# Designing a minibinder for the Gar1 sheet

A phenylalanine sits at the heart of this binding site, on a sheet that also presents arginines and a glutamate. The target is Gar1, an H/ACA RNA-protein complex protein from Methanomassiliicoccales.

Target sequence: MPYGLVVLVEYLGVVETVSGEGRFVVKAESTPNVNDQIFNEKGTTIGIVKRIFGPVEGPYVTVSSQNGPVSGDLIGKKVFFRGESKHGKDKRRH

Starting binder: SREEEERKRLIAYLREKLGKNFDRFKEYWAKFAKYFSFDGKPLEPKFELRSDWDVEDLADILFVMIKHVDDPEAREIFRLTREVALEYIRENQ

Modelled complex:
Amino acid sequence: MPYGLVVLVEYLGVVETVSGEGRFVVKAESTPNVNDQIFNEKGTTIGIVKRIFGPVEGPYVTVSSQNGPVSGDLIGKKVFFRGESKHGKDKRRH
Amino acid sequence: SREEEERKRLIAYLREKLGKNFDRFKEYWAKFAKYFSFDGKPLEPKFELRSDWDVEDLADILFVMIKHVDDPEAREIFRLTREVALEYIRENQ
């Protein structure tokens, strides 16, 4: 690791399907923010959150891949994101 | 914009490939859209490709609607519509 930084990750969910070029859909068990980075089980960055959508009570997340085309082998894999405080009232100096 | 032209081409493609099933799709969309949201807002019952969608967003929305709608005919129409949308994406990528 060139920076010596340990990436702290939170479980997002399981990949449900691959859509179009460079995109996959996750059934979310935690709620990320748009543009959050998505990691595989090995801690490798594989994409960023693009959309949050689905049933009003059970959201899905669309992820835009950073590693080019996405294969069906990703379906069923667990994916993760960096958990930032969603309860934080001050993300900066305020 | 390029995205706007892509949306227009997708609509024309759906209309051509689905024929009268495109009218059925719009009817089922109107019936079930209110149970789903996109970026925190309920889907509109009148089907339109929103200006903030790309062509792949429709396919993803339909995937989720197929999994959650409890109406076999609606699921089949959504499935057919998604297949046509995915075909368009493959042919234009």

The binder's third helix lies across that phenylalanine, target Phe53, and turns acidic side chains toward target Arg23 and Arg51. A binder loop pairs its backbone with target Ile52 and Gly54.

All structures and effects come from computing and assessing a modelled interface, not from measurement. Each mutant is built on and compared with the template, the best design so far.

## 1. What do p.Phe63Tyr and p.Ile77Val do?

Prediction: The mutant ranks about the same, so the template stays. Binder Tyr63 still rests against target Glu16 and Thr17, adding a hydrogen bond to Glu16 and contact with target Val25, to no evident benefit. Binder position 77 has no lasting contact with the target either way.

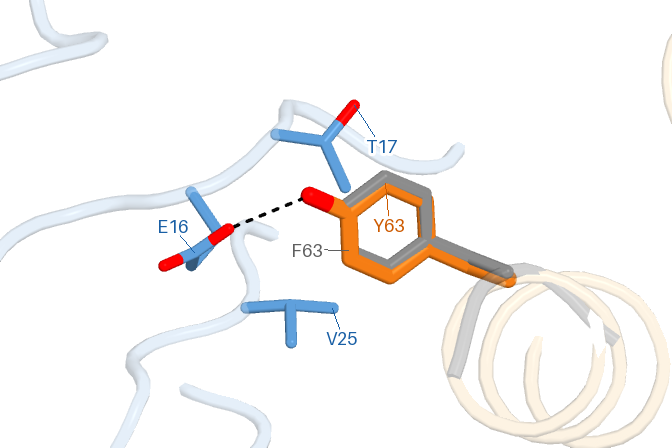
The p.Phe63Tyr edit, old side chain gray and new one orange, with target Glu16, Thr17 and Val25 in blue. Throughout, dashed lines are the polar contacts of just the one model drawn; the discussion ignores those that don't recur across predictions.

## 2. How do p.Asp52Trp, p.Glu56Asp and p.Ile61Phe fare?

Prediction: Predicted affinity hardly moves, and the edits are dropped. The shorter binder Asp56 loses the salt bridge to target Arg23 and the contacts with target Gly20 and Glu21. Binder Trp52 keeps the backbone hydrogen bond to target Arg51, and binder Phe61 meets target Phe53 as isoleucine does.

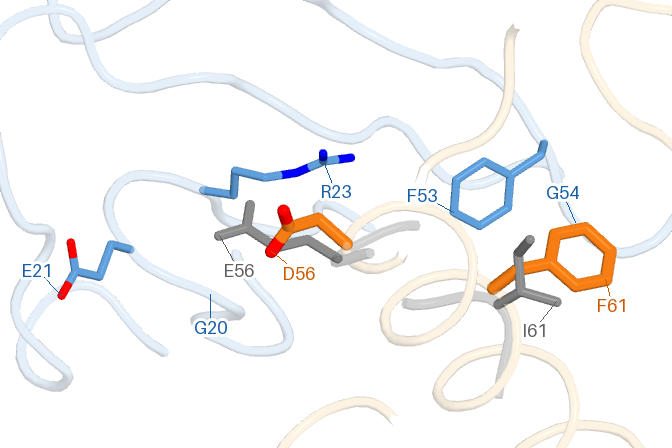
The p.Glu56Asp and p.Ile61Phe edits near target Gly20, Glu21, Arg23 and Phe53.

## 3. What follows from p.Ser37Glu, p.Asp39Gln and p.Phe63Tyr?

Prediction: Predicted affinity rises, and this mutant becomes the template. Both edited loop positions keep their backbone pairing. Binder Glu37 now also touches target Val56, while binder Gln39 lies against target Arg51 and adds a hydrogen bond to the backbone of target Ile52. Binder Tyr35 loses its backbone bond to target Val56.

Binder Tyr63 again bonds to target Glu16. Since it brings no clear change in mutant 1, the loop edits are the likelier cause, though neither is isolated.

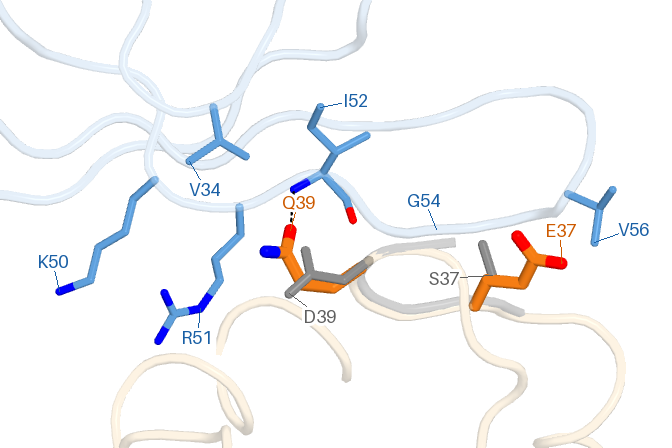
The p.Asp39Gln and p.Ser37Glu edits alongside target Arg51, Ile52, Gly54 and Val56.

## 4. What happens with p.Gln39Leu and p.Tyr63Phe?

Prediction: The ranking is essentially level, and the template stands. The binder gives up side-chain hydrogen bonds to target Ile52 and Glu16, but its Leu39 keeps the backbone pairing and the contact with target Arg51. Packing may matter more here than those extra bonds.

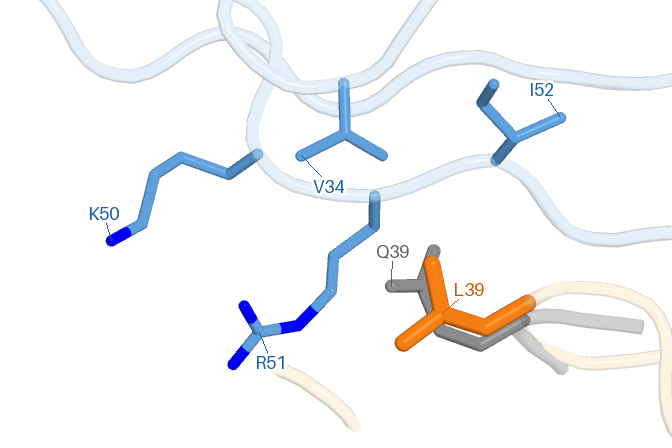
The p.Gln39Leu edit among target Val34, Lys50, Arg51 and Ile52.

## 5. What is the effect of p.Phe36Tyr and p.Asp57Pro?

Prediction: The pair is expected to hurt and is not kept. Binder Tyr36 preserves the contacts with target Gly54 and Pro55, but binder Pro57 cannot make aspartate's salt bridges to target Arg23 and Arg51. Binder Asp54 loses its bridges too, and binder Asp60 switches from Arg23 to Arg51. The disrupted charge network is a plausible cause, and proline may also strain the helix.

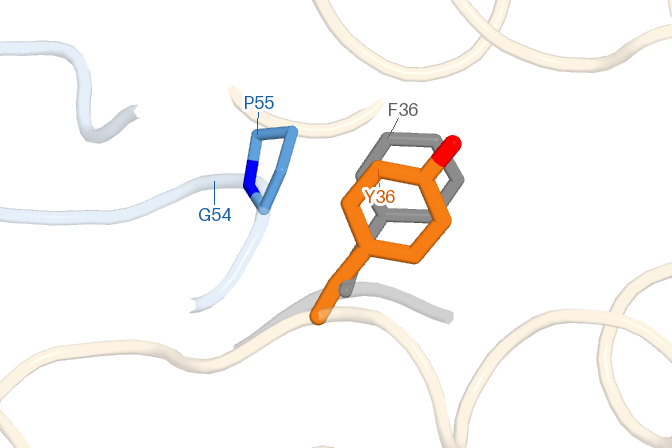
The p.Phe36Tyr edit beside target Gly54 and Pro55.

## 6. Where do p.Tyr35Leu and p.Glu56Gln leave the design?

Prediction: It ranks better, and both edits enter the template. Binder Gln56 trades the salt bridge with target Arg23 for hydrogen bonds to target Ser19 and the Gly20 backbone, settling against target Gly20, Glu21 and Arg23. Binder Asp60 loses its links to target Arg23 and Thr62.

A neutral amide can donate hydrogen bonds and may sit more comfortably beside the target's acidic Glu21. Binder position 35 only grazes the target before and after, but its contribution cannot be excluded.

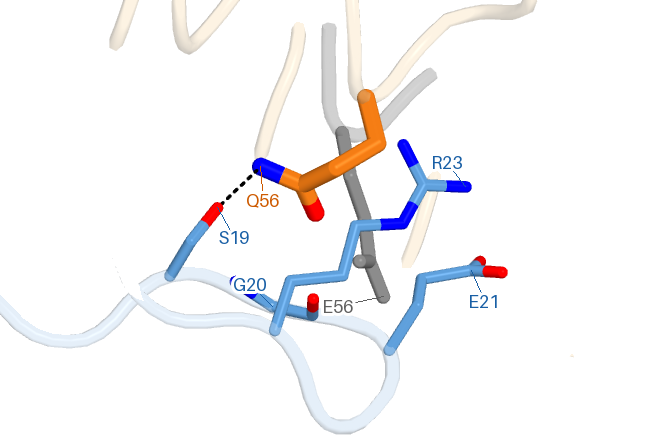
The p.Glu56Gln edit with target Ser19, Gly20, Glu21 and Arg23.

## 7. What comes of p.Gln39Leu, p.Gln56Glu and p.Tyr88Phe?

Prediction: Predicted affinity falls, so the template stays. Binder Glu56 regains the salt bridge to target Arg23 but forfeits the bonds to target Ser19 and Gly20, and binder Gln93 loses its bond to target Glu21. Binder Leu39 is tolerated in mutant 4 and position 88 makes no stable target contact, which points toward position 56.

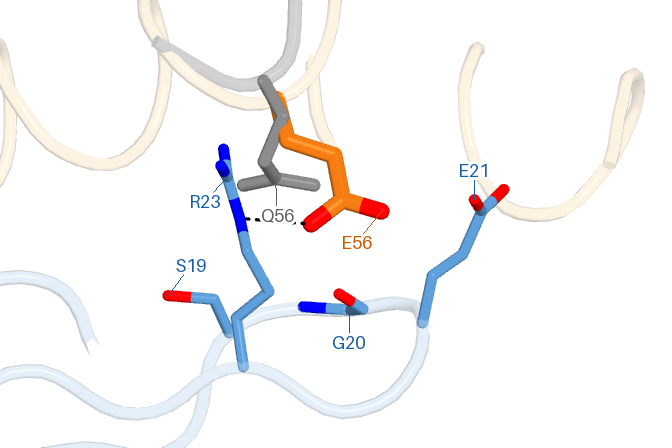
The p.Gln56Glu edit facing target Ser19, Gly20, Glu21 and Arg23.

## 8. How does the binder respond to p.Phe36Glu and p.Lys67Ser?

Prediction: The predicted loss is large, and neither edit is retained. Binder Glu36 only brushes target Gly54, where the phenyl ring covers both Gly54 and Pro55. Binder Ser67 cannot replace lysine's salt bridge to target Glu16. Either the lost nonpolar packing or the lost charge pair could be responsible, or both.

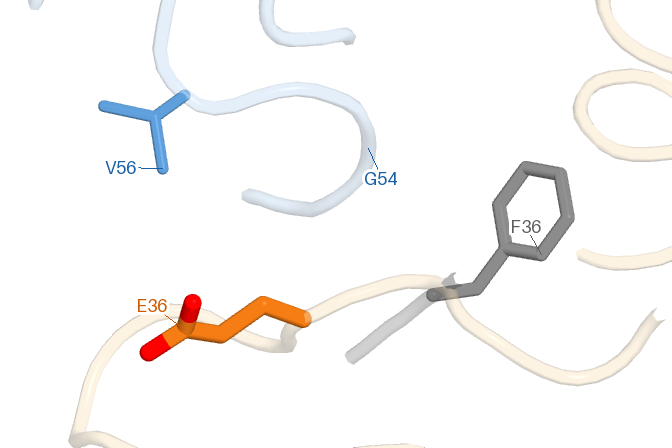
The p.Phe36Glu edit near target Gly54 and Val56, with the old binder laid onto the new pose.

## 9. What about p.Phe38Glu, p.Asp54Gln and p.Val64Tyr?

Prediction: The mutant ranks far worse and is discarded. It cannot be placed reliably on the target, so its contacts are unknown. In the template, binder Phe38 and Val64 both touch target Phe53, and binder Asp54 pairs with target Arg23 and Arg51. Adding charge and bulk around Phe53 while removing that acid may undo the fit.

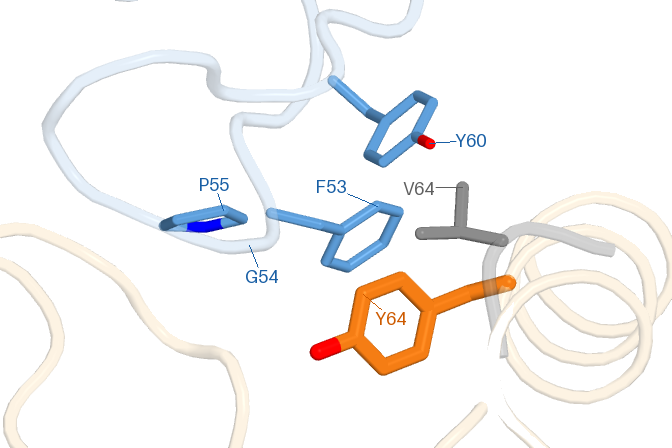
The p.Val64Tyr edit with target Phe53, Gly54, Pro55 and Tyr60.

## 10. What do p.Glu37Trp and p.Phe38Met bring?

Prediction: No clear change in affinity is expected, and the template remains. Binder Trp37 spreads over target Ile52, Phe53, Gly54 and Pro59. Binder Met38 keeps target Phe53 but lets go of Arg51, and binder Gln56 loses its hydrogen bonds. The new and lost contacts may offset each other.

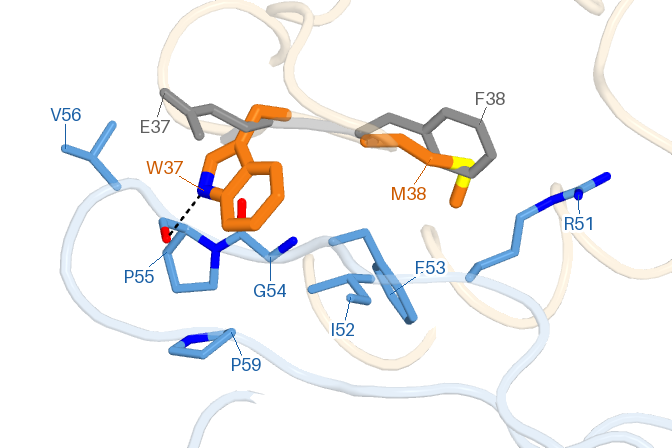
The p.Glu37Trp and p.Phe38Met edits along target Arg51 to Val56 and Pro59.

## 11. How do p.Gln39Asn and p.Tyr63Phe compare with the template?

Prediction: This is expected to be a weaker binder and is set aside. Binder Asn39 still bonds to target Ile52 but no longer reaches target Arg51. Binder Phe63 lacks the bond to target Glu16, and binder Asp60 slips off target Phe53. Mutant 4 tolerates Phe63 alongside Leu39, albeit on an earlier template, suggesting that packing against Arg51 matters.

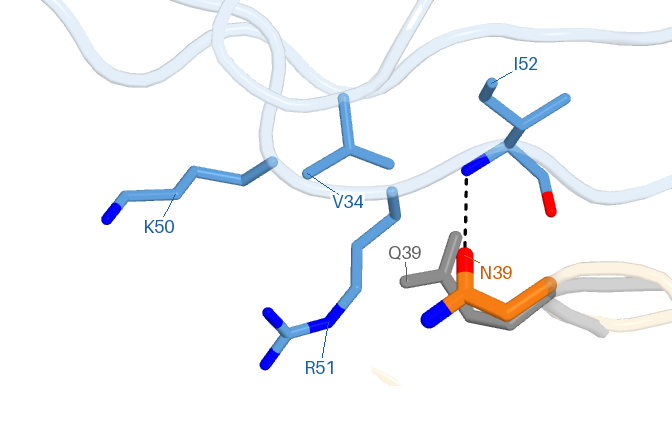
The p.Gln39Asn edit near target Val34, Lys50, Arg51 and Ile52.

## 12. What results from p.Glu37Leu, p.Asp54Glu and p.Tyr63Gln?

Prediction: Predicted affinity falls sharply, leaving the template in place. Binder Leu37 keeps that position's contacts, but binder Glu54 bridges only to target Arg23, releasing Arg51, and binder Gln63 loses the bond to target Glu16. Binder Gln56 and Asp60 also lose bonds to target Gly20 and Ser19, respectively. The helix may be seated less well, though no single edit can be blamed.

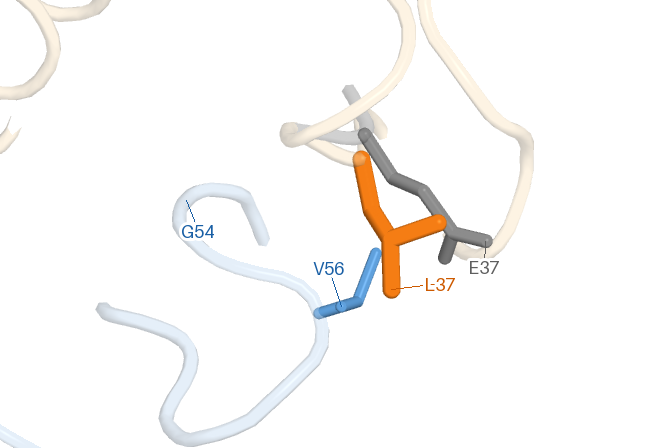
The p.Glu37Leu edit beside target Gly54 and Val56.

## 13. How do p.Asp57Gln and p.His68Ile play out?

Prediction: They give a predicted loss and are dropped. Neutral binder Gln57 loses the salt bridges to target Arg23 and Arg51. Binder Ile68 still meets target Pro55 but lacks histidine's packing and hydrogen bond with target Tyr60. Together with mutant 5, this suggests a role for the charge of binder Asp57, without isolating it.

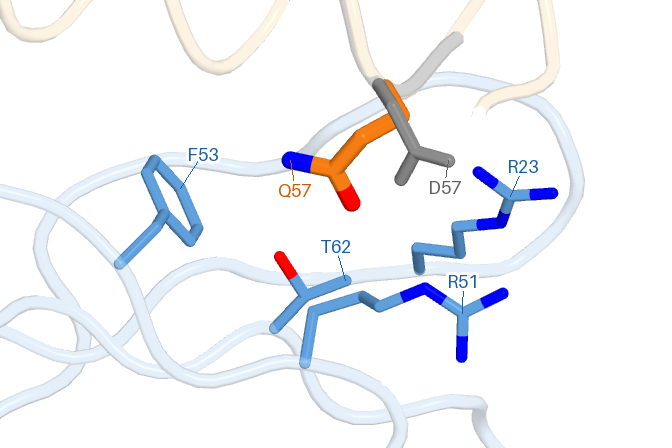
The p.Asp57Gln edit among target Arg23, Arg51, Phe53 and Thr62.

## 14. What is expected of p.Gln39Gly and p.Gln56Glu?

Prediction: The mutant ranks worse, and the template holds. Binder Gly39 keeps the backbone pairing with target Ile52 but has no side chain to lay against target Arg51. Binder Glu56 again exchanges the bonds to target Ser19 and Gly20 for a salt bridge to Arg23. Both changes may contribute.

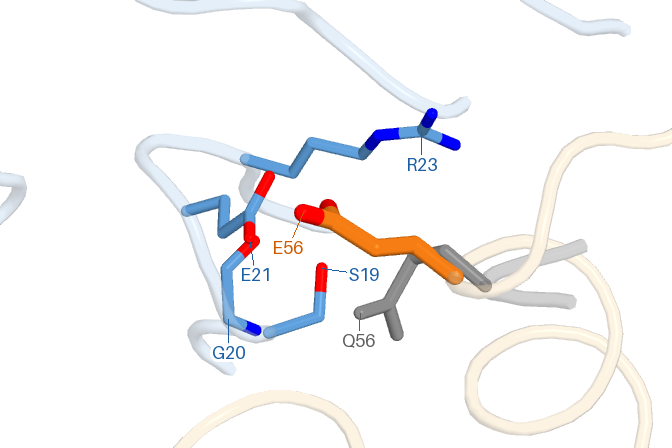
The p.Gln56Glu edit next to target Ser19, Gly20, Glu21 and Arg23.

## 15. What happens with p.Phe38Leu and p.Gln56Trp?

Prediction: A much weaker binder is expected, so neither edit carries forward. Binder Leu38 still touches target Arg51 and Phe53. Binder Trp56 lies against target Ser19, Gly20 and Arg23 without glutamine's hydrogen bonds, and binder Gln93 loses its bond to target Glu21. Mutant 10 loses the Gln56 bonds without ranking worse, so tryptophan's bulk or leucine's fit may also be involved.

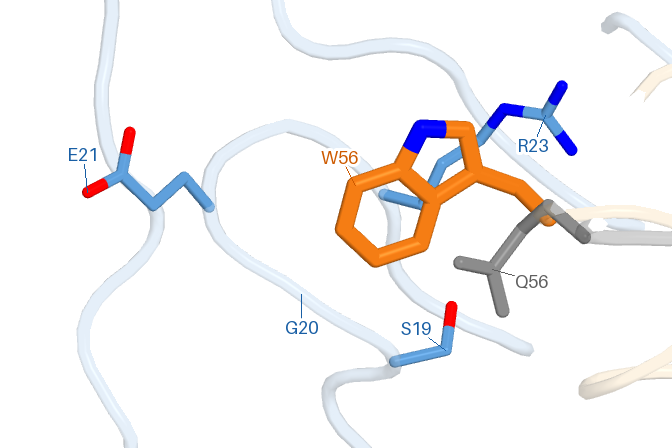
The p.Gln56Trp edit with target Ser19, Gly20, Glu21 and Arg23.

## 16. How do p.Glu37Gln and p.Val64Ile fare?

Prediction: Predicted affinity stays about level, and the template is unchanged. Binder Gln37 keeps its contacts with target Gly54 and Val56 and adds Phe53. Binder Ile64 meets target Phe53, Pro55 and Tyr60 as valine does, so this nonpolar patch seems to accept a slightly larger side chain.

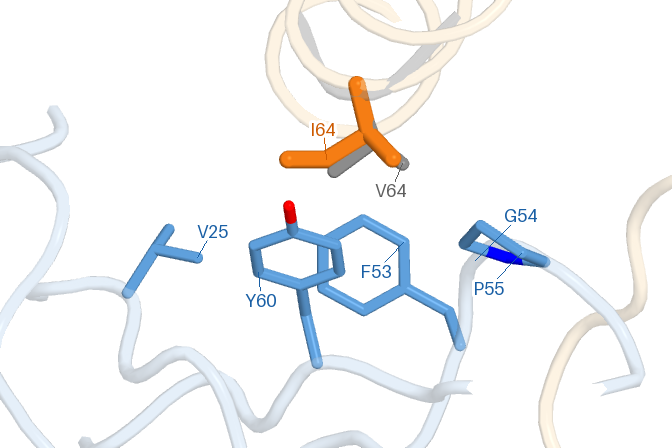
The p.Val64Ile edit among target Val25, Phe53, Pro55 and Tyr60.

## 17. What follows from p.Glu37Lys, p.Gln39Asn and p.Gln56Glu?

Prediction: The combination is expected to hurt badly and is not adopted. Binder Asn39 loses the backbone pairing with target Ile52 and the contact with Arg51, while binder Glu56 again lacks the bonds to target Ser19 and Gly20. Binder Lys37 keeps glutamate's contacts, so they reveal no cost of the charge reversal. Loosening loop and helix together may explain the size of the drop.

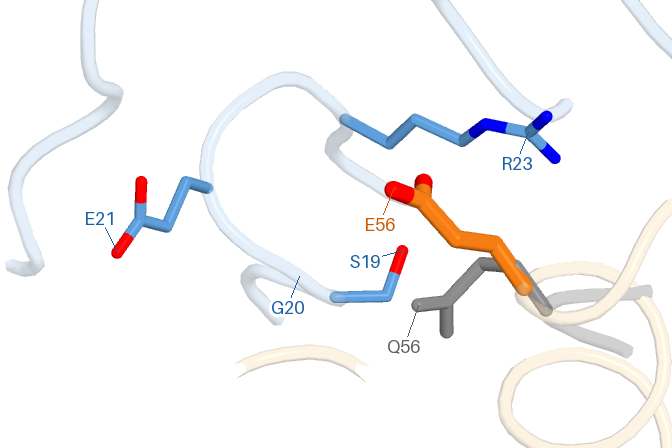
The p.Gln56Glu edit beside target Ser19, Gly20, Glu21 and Arg23.

## Which design ranks best overall?

Mutant 6 does, carrying p.Tyr35Leu, p.Ser37Glu, p.Asp39Gln, p.Glu56Gln and p.Phe63Tyr. It ranks far better than the start, and its interface is predicted with confidence.

Final binder: SREEEERKRLIAYLREKLGKNFDRFKEYWAKFAKLFEFQGKPLEPKFELRSDWDVQDLADILYVMIKHVDDPEAREIFRLTREVALEYIRENQ

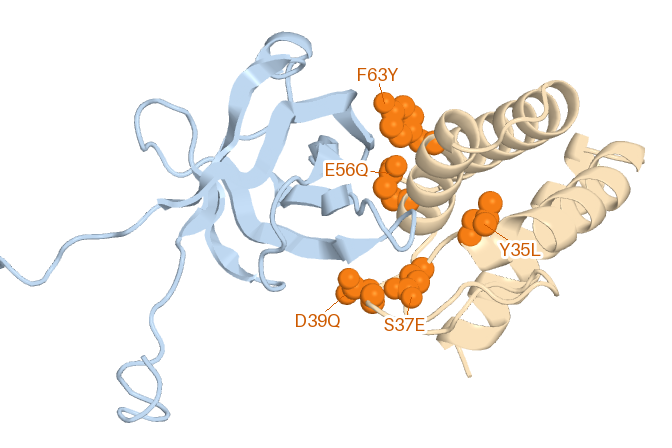
The final complex, target pale blue and binder pale orange, with side chains that differ from the start as orange spheres.

## What does this target want from a binder?

Because the edits come in groups, these preferences are inferred. In the binder loop, the predictions favor backbone pairing from positions 37 and 39 to target Gly54 and Ile52. Position 37 accepts glutamate, glutamine or tryptophan, while 39 does best with glutamine or leucine, which reach target Arg51.

Around target Phe53, Pro55 and Tyr60, they favor largely nonpolar cover from the binder: a ring at 36, phenylalanine or methionine at 38, isoleucine or phenylalanine at 61, valine or isoleucine at 64, and His68 with its hydrogen bond.

On the polar side, they favor binder Asp54 and Asp57 opposite the target's arginines, and neutral binder Gln56 beside target Ser19 and Gly20. Near target Glu16, the best-ranked binders have an aromatic residue at 63 and lysine at 67.

The changes to avoid are those seen in poorly ranked binders: acids at 36 or 38, short residues at 39, glutamate or tryptophan at 56, tyrosine at 64, and removal of the salt bridges from 54, 57 or 67.